The target was a DUF7513 domain-containing protein, with this sequence: MSRFDKFFAGFSFRESTPDYEPGDVIEVMVTGTEGGDAVARIGDSMLRIEDAPADAVNTRVLVVVETWDEAGHRGTGTYRETVGKSAF

We began from this minibinder: HIKYGYLSKDQIEELMEKLVDKHYELLKNGDEEEFEKLALEAFKEIQYNFLGISPKELKKNDKFSEGSPKFKAFLKSFIDFIIEEVLEKLKQ

Predicted structure:
Amino acid sequence: MSRFDKFFAGFSFRESTPDYEPGDVIEVMVTGTEGGDAVARIGDSMLRIEDAPADAVNTRVLVVVETWDEAGHRGTGTYRETVGKSAF
Amino acid sequence: HIKYGYLSKDQIEELMEKLVDKHYELLKNGDEEEFEKLALEAFKEIQYNFLGISPKELKKNDKFSEGSPKFKAFLKSFIDFIIEEVLEKLKQ
């Protein structure tokens, strides 16, 4: 039992695996980088974001999905714009 | 239309650790106003962005309405939790 469980008791968490399609526009938090590209974790999956600003980590961005592999838990997308900064 | 990403429970818990660390530093520096501001911002971000709650669903539910008694009670519980975690770090 996590020490955060008492706080999260009132929340409904989304399903583990997202199901996006090419052309979807999604708002995500950039959680890190891999190989110089921004990445966003979404549930149990990873989105690699091309053309994101160098300082994108810890920001929320709009991304156009280019590919999505639900069975492989990964996808790619292209940066559109920065929506805002994360408090975290 | 725009879809929303979300984080798993484990990812949100990892971010909560960082948030506690930020609040610990604010307490040490005596930044009480910033302490409360950061807590409110983080609380809203968890609900709006990390849980993937649509703007439509946000409007329907008192718990997410910033002025409501339910929202205020939930926010107080969140702030109390952060304070408890920060005080525990001080004991170490």

Every structure and outcome here was computed, so the verdicts reflect predictions rather than measured affinities.

## Round 1: Y4Q, A42M, E84P

When Y4Q, A42M and E84P were made, the binder was predicted to bind far worse. Its Tyr4 had touched target Tyr20 and Glu27, and its Ala42 had rested on target Phe88, but the variant could not be placed reliably. Methionine may have crowded Phe88, or proline disrupted the binder's fourth helix. The starting design remained our template.

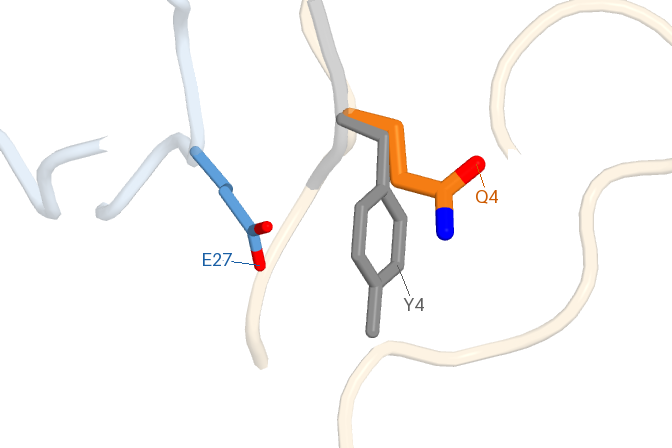
Y4Q near target Glu27, with the old side chain gray, the new one orange and the target's residues blue. In every panel, a dashed line is a polar contact in that particular model; a bond that most other predictions lack is treated as absent in the text.

## Round 2: I2M, L19K, E85D

The predicted effect of I2M, L19K and E85D was severely detrimental, leaving no dependable model of the complex. In the template, which we kept, Ile2 met target Leu62, Leu19 met target Phe88, and Glu85 paired with target Arg3. A charged lysine against Phe88 was one plausible culprit.

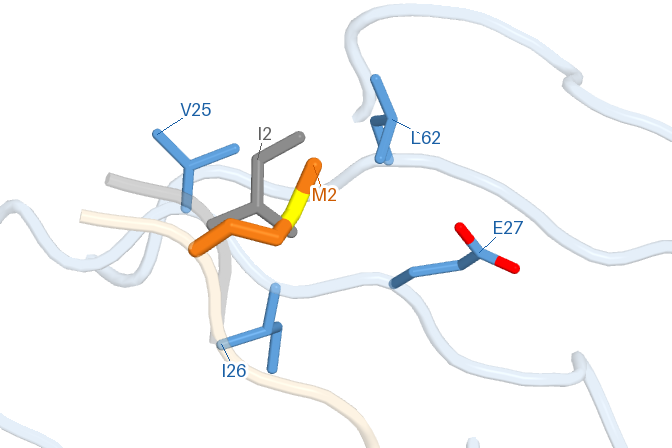
I2M beside target Val25, Ile26, Glu27 and Leu62.

## Round 3: G5Q, V20I

When we introduced G5Q and V20I, we saw much tighter predicted binding. Binder Gly5 had offered only a backbone hydrogen bond to target Glu27. Glutamine lay against target Val28 and hydrogen-bonded to the backbones of Met29 and Arg41. In the binder's first helix, Ile20 reached target Phe4, where the shorter valine had no steady contact. Either gain could have mattered, and this became the template.

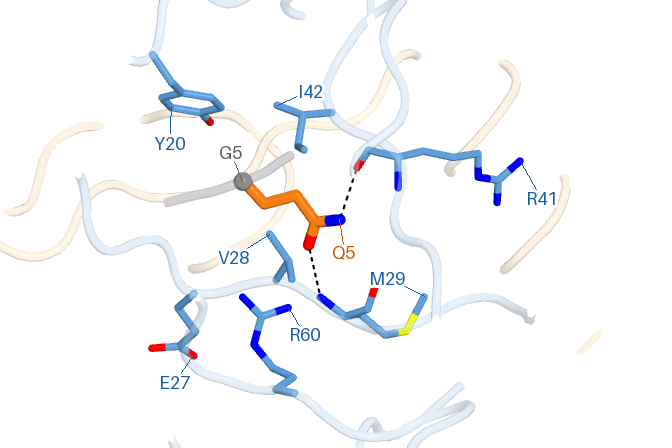
G5Q among target Glu27, Val28, Met29 and Arg41.

## Round 4: S8T, F50M, S65K

With S8T, F50M and S65K, all in loops, the binder was expected to bind worse. Its Thr8 settled against target Glu15 and Gly43, while position 65 still had no lasting contact. But binder Phe50 had spanned target Met29 and Phe88, and methionine held only Phe88, suggesting that the broad ring fitted better. We kept the template.

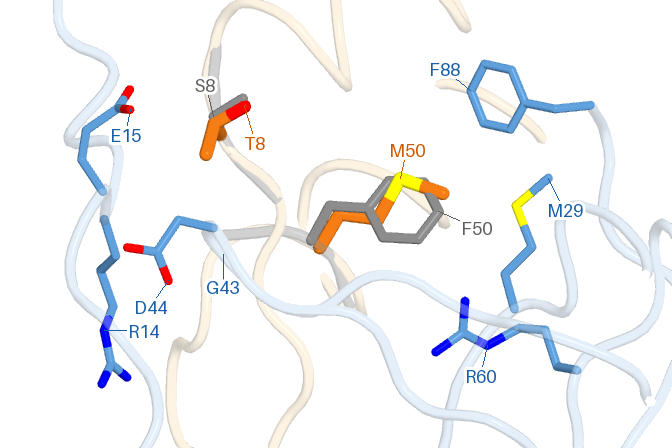
F50M and S8T with target Glu15, Met29, Gly43 and Phe88.

## Round 5: G52E, E85Q

The effect of G52E and E85Q on modelled binding was strongly detrimental, and the template stood. Binder position 85 lost its salt bridge to target Arg3, while position 52 only grazed the target before and after. Perhaps that loop needed glycine's backbone freedom, though this round could not separate the mutations.

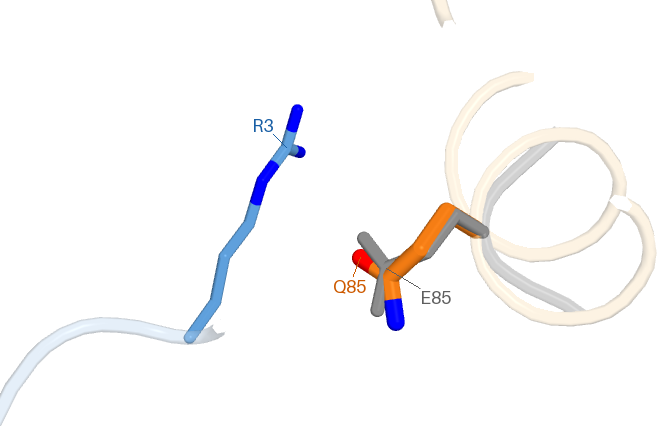
E85Q near target Arg3, with the old binder laid onto the new pose.

## Round 6: Y4F, S8M

Introducing Y4F and S8M gave us far looser predicted binding, with no trustworthy placement. Binder Tyr4 had only brushed target Tyr20, and binder Ser8 the target stretch from Phe13 to Glu15, so the contacts did not explain the loss. Neither mutation was kept.

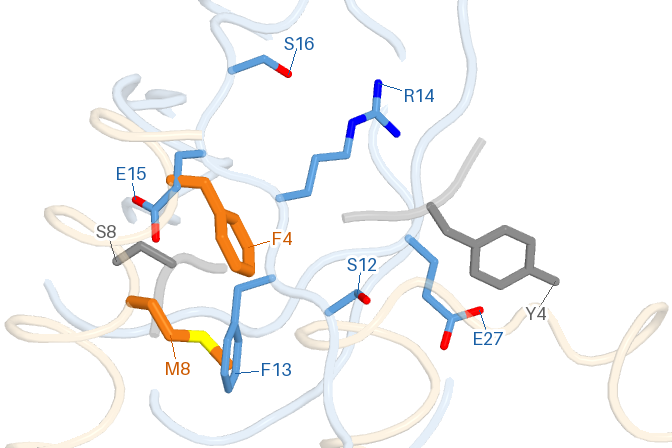
Y4F and S8M laid onto the earlier pose, near target Phe13, Arg14, Glu15 and Glu27.

## Round 7: L51G, L90K

Once L51G and L90K were made, the binder was computed to bind far worse. Its loop residue Leu51 had nestled against target Phe11 and Phe13, and glycine held neither. Binder position 90 had no steady contact either way. Uncovering those rings probably hurt, and we stayed with the template.

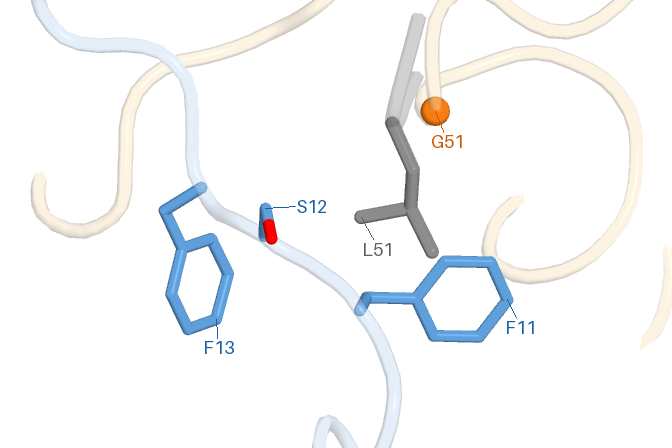
L51G beside target Phe11, Ser12 and Phe13.

## Round 8: M16V, L38F

M16V and L38F had a very unfavorable effect on predicted binding and were dropped. Binder Met16 had reached target Phe4 and Phe8, whereas the shorter valine reached only Phe4. In the binder's second helix, Phe38 lost leucine's contact with target Ala87. Apparently, hydrophobic side chains also needed the right reach and shape.

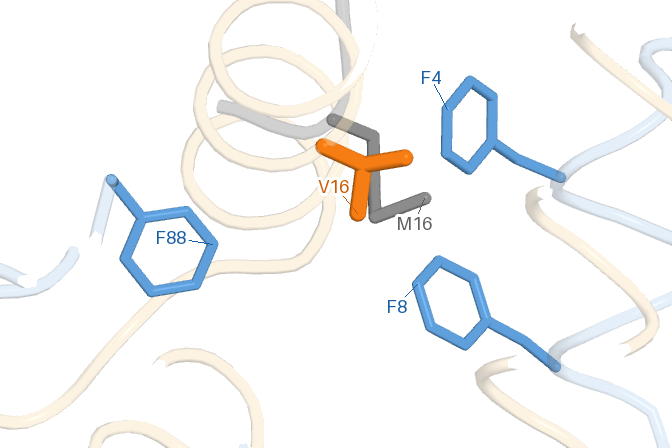
M16V with target Phe4, Phe8 and Phe88.

## Round 9: L7S, F81L

When we introduced L7S and F81L, predicted binding became much looser, and no convincing complex emerged. Binder Leu7 had leaned on target Arg41, and binder Phe81 on target Phe4. Both mutations removed nonpolar surface, which may have been the cost. The template was unchanged.

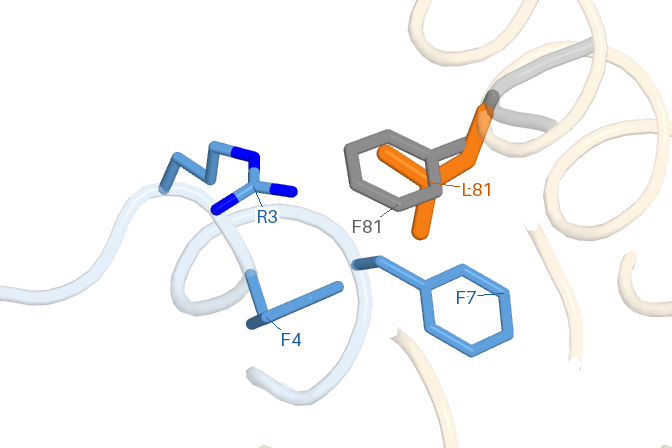
F81L laid onto the earlier pose, near target Arg3, Phe4 and Phe7.

## Round 10: S8T, I12M, K18R

With S8T, I12M and K18R made, the binder was predicted to bind better. Its flexible Met12 kept isoleucine's contacts with target Phe8 and Phe13 and added Phe88. Its Arg18 hydrogen-bonded to target Asn58 and the Phe88 backbone, where lysine had hardly made contact. Binder Thr8 again met target Glu15 and Gly43, as in the unsuccessful round 4. No mutation could take sole credit, and all three entered the template.

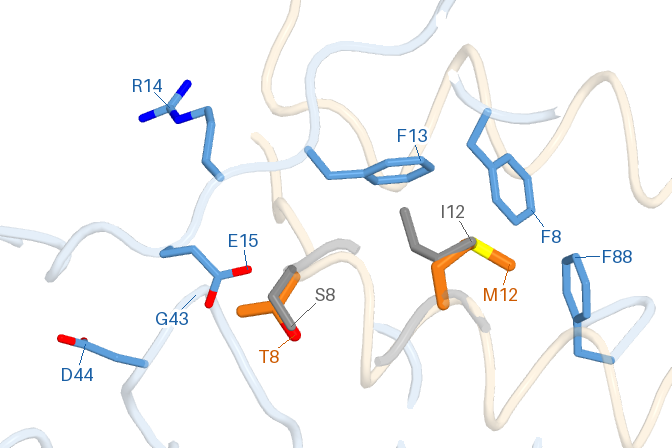
I12M and S8T with target Phe8, Phe13, Glu15, Gly43 and Phe88.

## Round 11: A42L, E45T

The computed effect of A42L and E45T was highly detrimental, with no reliable pose. Binder Glu45 had formed a salt bridge with target Arg60 and hydrogen bonds with Ser86 and the Ala87 backbone, a network that short, neutral threonine probably could not sustain. Enlarging binder Ala42 may again have crowded target Phe88. We discarded both.

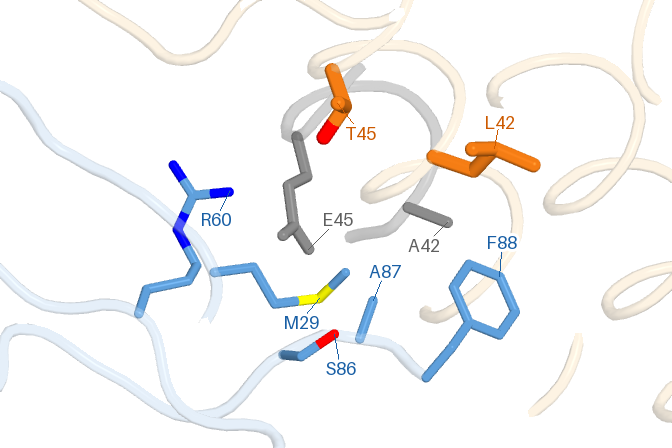
E45T and A42L near target Arg60, Ser86, Ala87 and Phe88.

## Round 12: Q5W, I46E

On introducing Q5W and I46E, we saw far looser modelled binding and no credible arrangement, so the template stayed. Bulky tryptophan probably could not reproduce binder Gln5's hydrogen bonds. Binder Ile46 had sat among target Phe11, Phe13 and Phe88, likely a costly place to bury a charge.

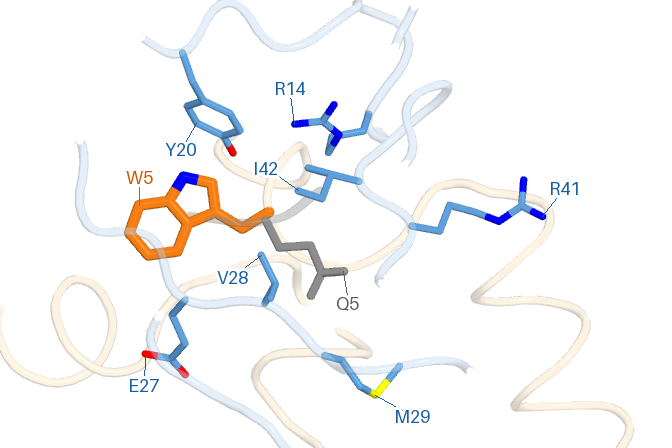
Q5W among target Glu27, Val28, Met29 and Arg41.

## Round 13: F74R, E85Q

When F74R and E85Q were made in its fourth helix, the binder was expected to bind better. Its Arg74 only skimmed target Phe11, where phenylalanine had packed, and its Gln85 replaced the salt bridge to target Arg3 with a hydrogen bond. These contacts did not explain the gain, though the result cast suspicion on G52E in round 5. Both mutations joined the template.

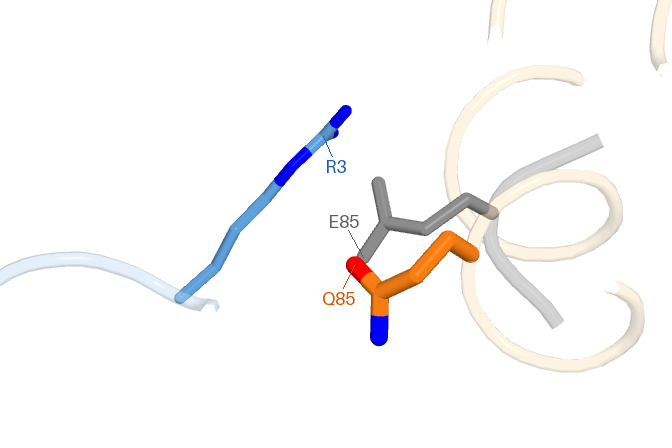
E85Q beside target Arg3.

## Round 14: Q11M, L38F

The effect of Q11M and L38F on predicted binding was detrimental. Binder Met11 touched target Thr31 and Arg41 but gave up glutamine's hydrogen bond to the Gly43 backbone. Binder Phe38 again engaged target Ala87 poorly. Either could have been responsible, and we kept neither.

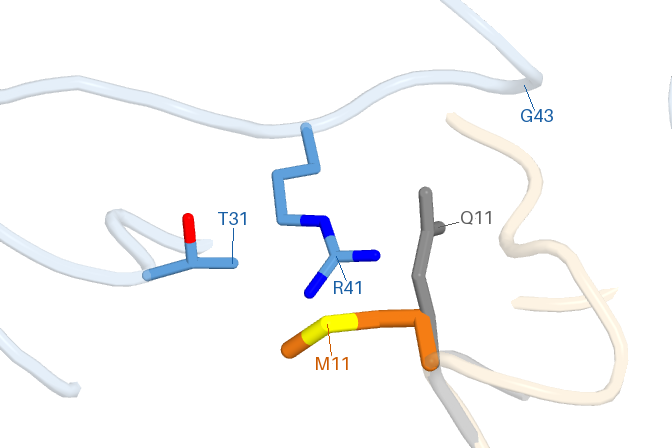
Q11M with target Thr31, Arg41 and Gly43.

## Round 15: K3R, M12Q, I20L

Introducing K3R, M12Q and I20L gave looser predicted binding, and the pose shifted. Binder Lys3 had made a salt bridge with target Asp24 and backbone hydrogen bonds with Val25 and Glu27; arginine lost these despite its matching charge. Binder Gln12 retained only target Phe8, and binder Leu20 left target Phe4. The shift made blame hard to assign, and the template stood.

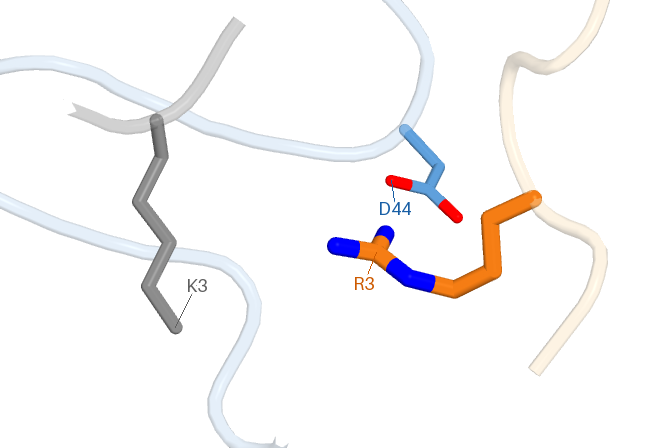
K3R near target Asp44, with the old binder laid onto the new pose.

## Round 16: Q5T, E13H, F78W

With Q5T, E13H and F78W, the binder was predicted to bind far worse. Its Thr5 hydrogen-bonded to the target backbone at Glu27 instead of Met29 and Arg41. Its His13 kept target Ser2, Phe4 and Phe8 while removing a negative charge near Asp5, and its Trp78 stayed on target Phe7. Losing glutamine's reach seemed a plausible cause, though it was not isolated. None was kept.

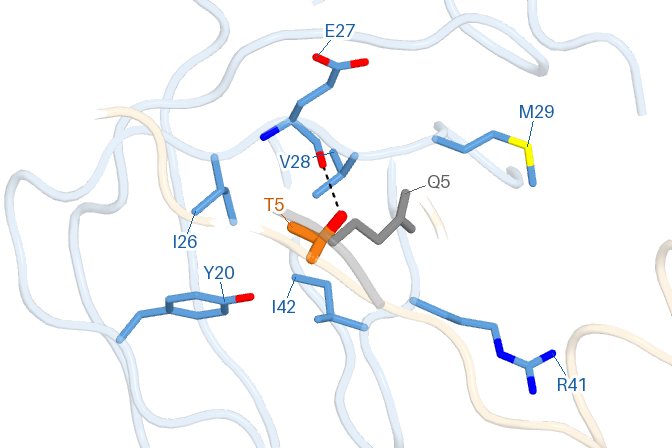
Q5T among target Ile26, Glu27, Val28, Met29, Arg41 and Ile42.

## What the predictions favored

The best design came from round 13 and carried G5Q, S8T, I12M, K18R, V20I, F74R and E85Q. It had a confidently modelled interface and was predicted to bind far better than the start.

Its sequence was: HIKYQYLTKDQMEELMERLIDKHYELLKNGDEEEFEKLALEAFKEIQYNFLGISPKELKKNDKFSEGSPKFKARLKSFIDFIIEQVLEKLKQ

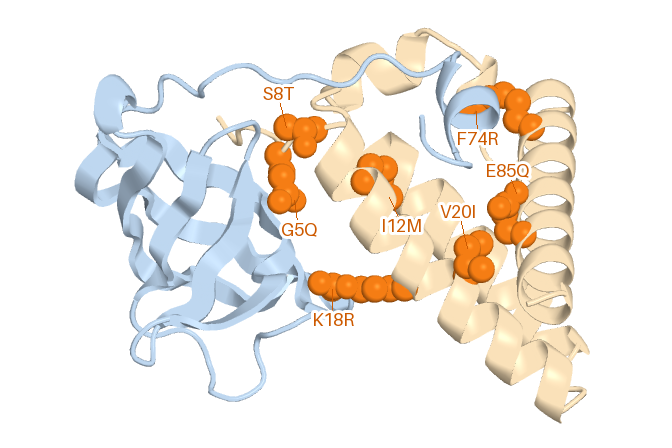
The final complex, with the target pale blue, the binder pale orange and side chains that differ from the start as orange spheres.

Although mutations always came in groups, the predictions broadly favored well-fitted hydrophobic cover for the target's phenylalanines. Binder Met16, Ile20 and Phe81 covered target Phe4; binder Met12, Ile46 and Leu51 shared target Phe8, Phe11 and Phe13; and binder Leu19, Phe50 and the small Ala42 flanked target Phe88, with binder Leu38 on the neighboring Ala87.

Around these, they favored polar side chains with enough reach: binder Lys3 for target Asp24, binder Gln5 and Gln11 for the target's backbone, and binder Glu45 for target Arg60 and Ser86. A salt bridge from binder position 85 appeared dispensable. They disfavored designs that put charge at binder positions 19 or 46, shortened 16 or 51, enlarged 38 or 42, or replaced Gln5 or Gly52.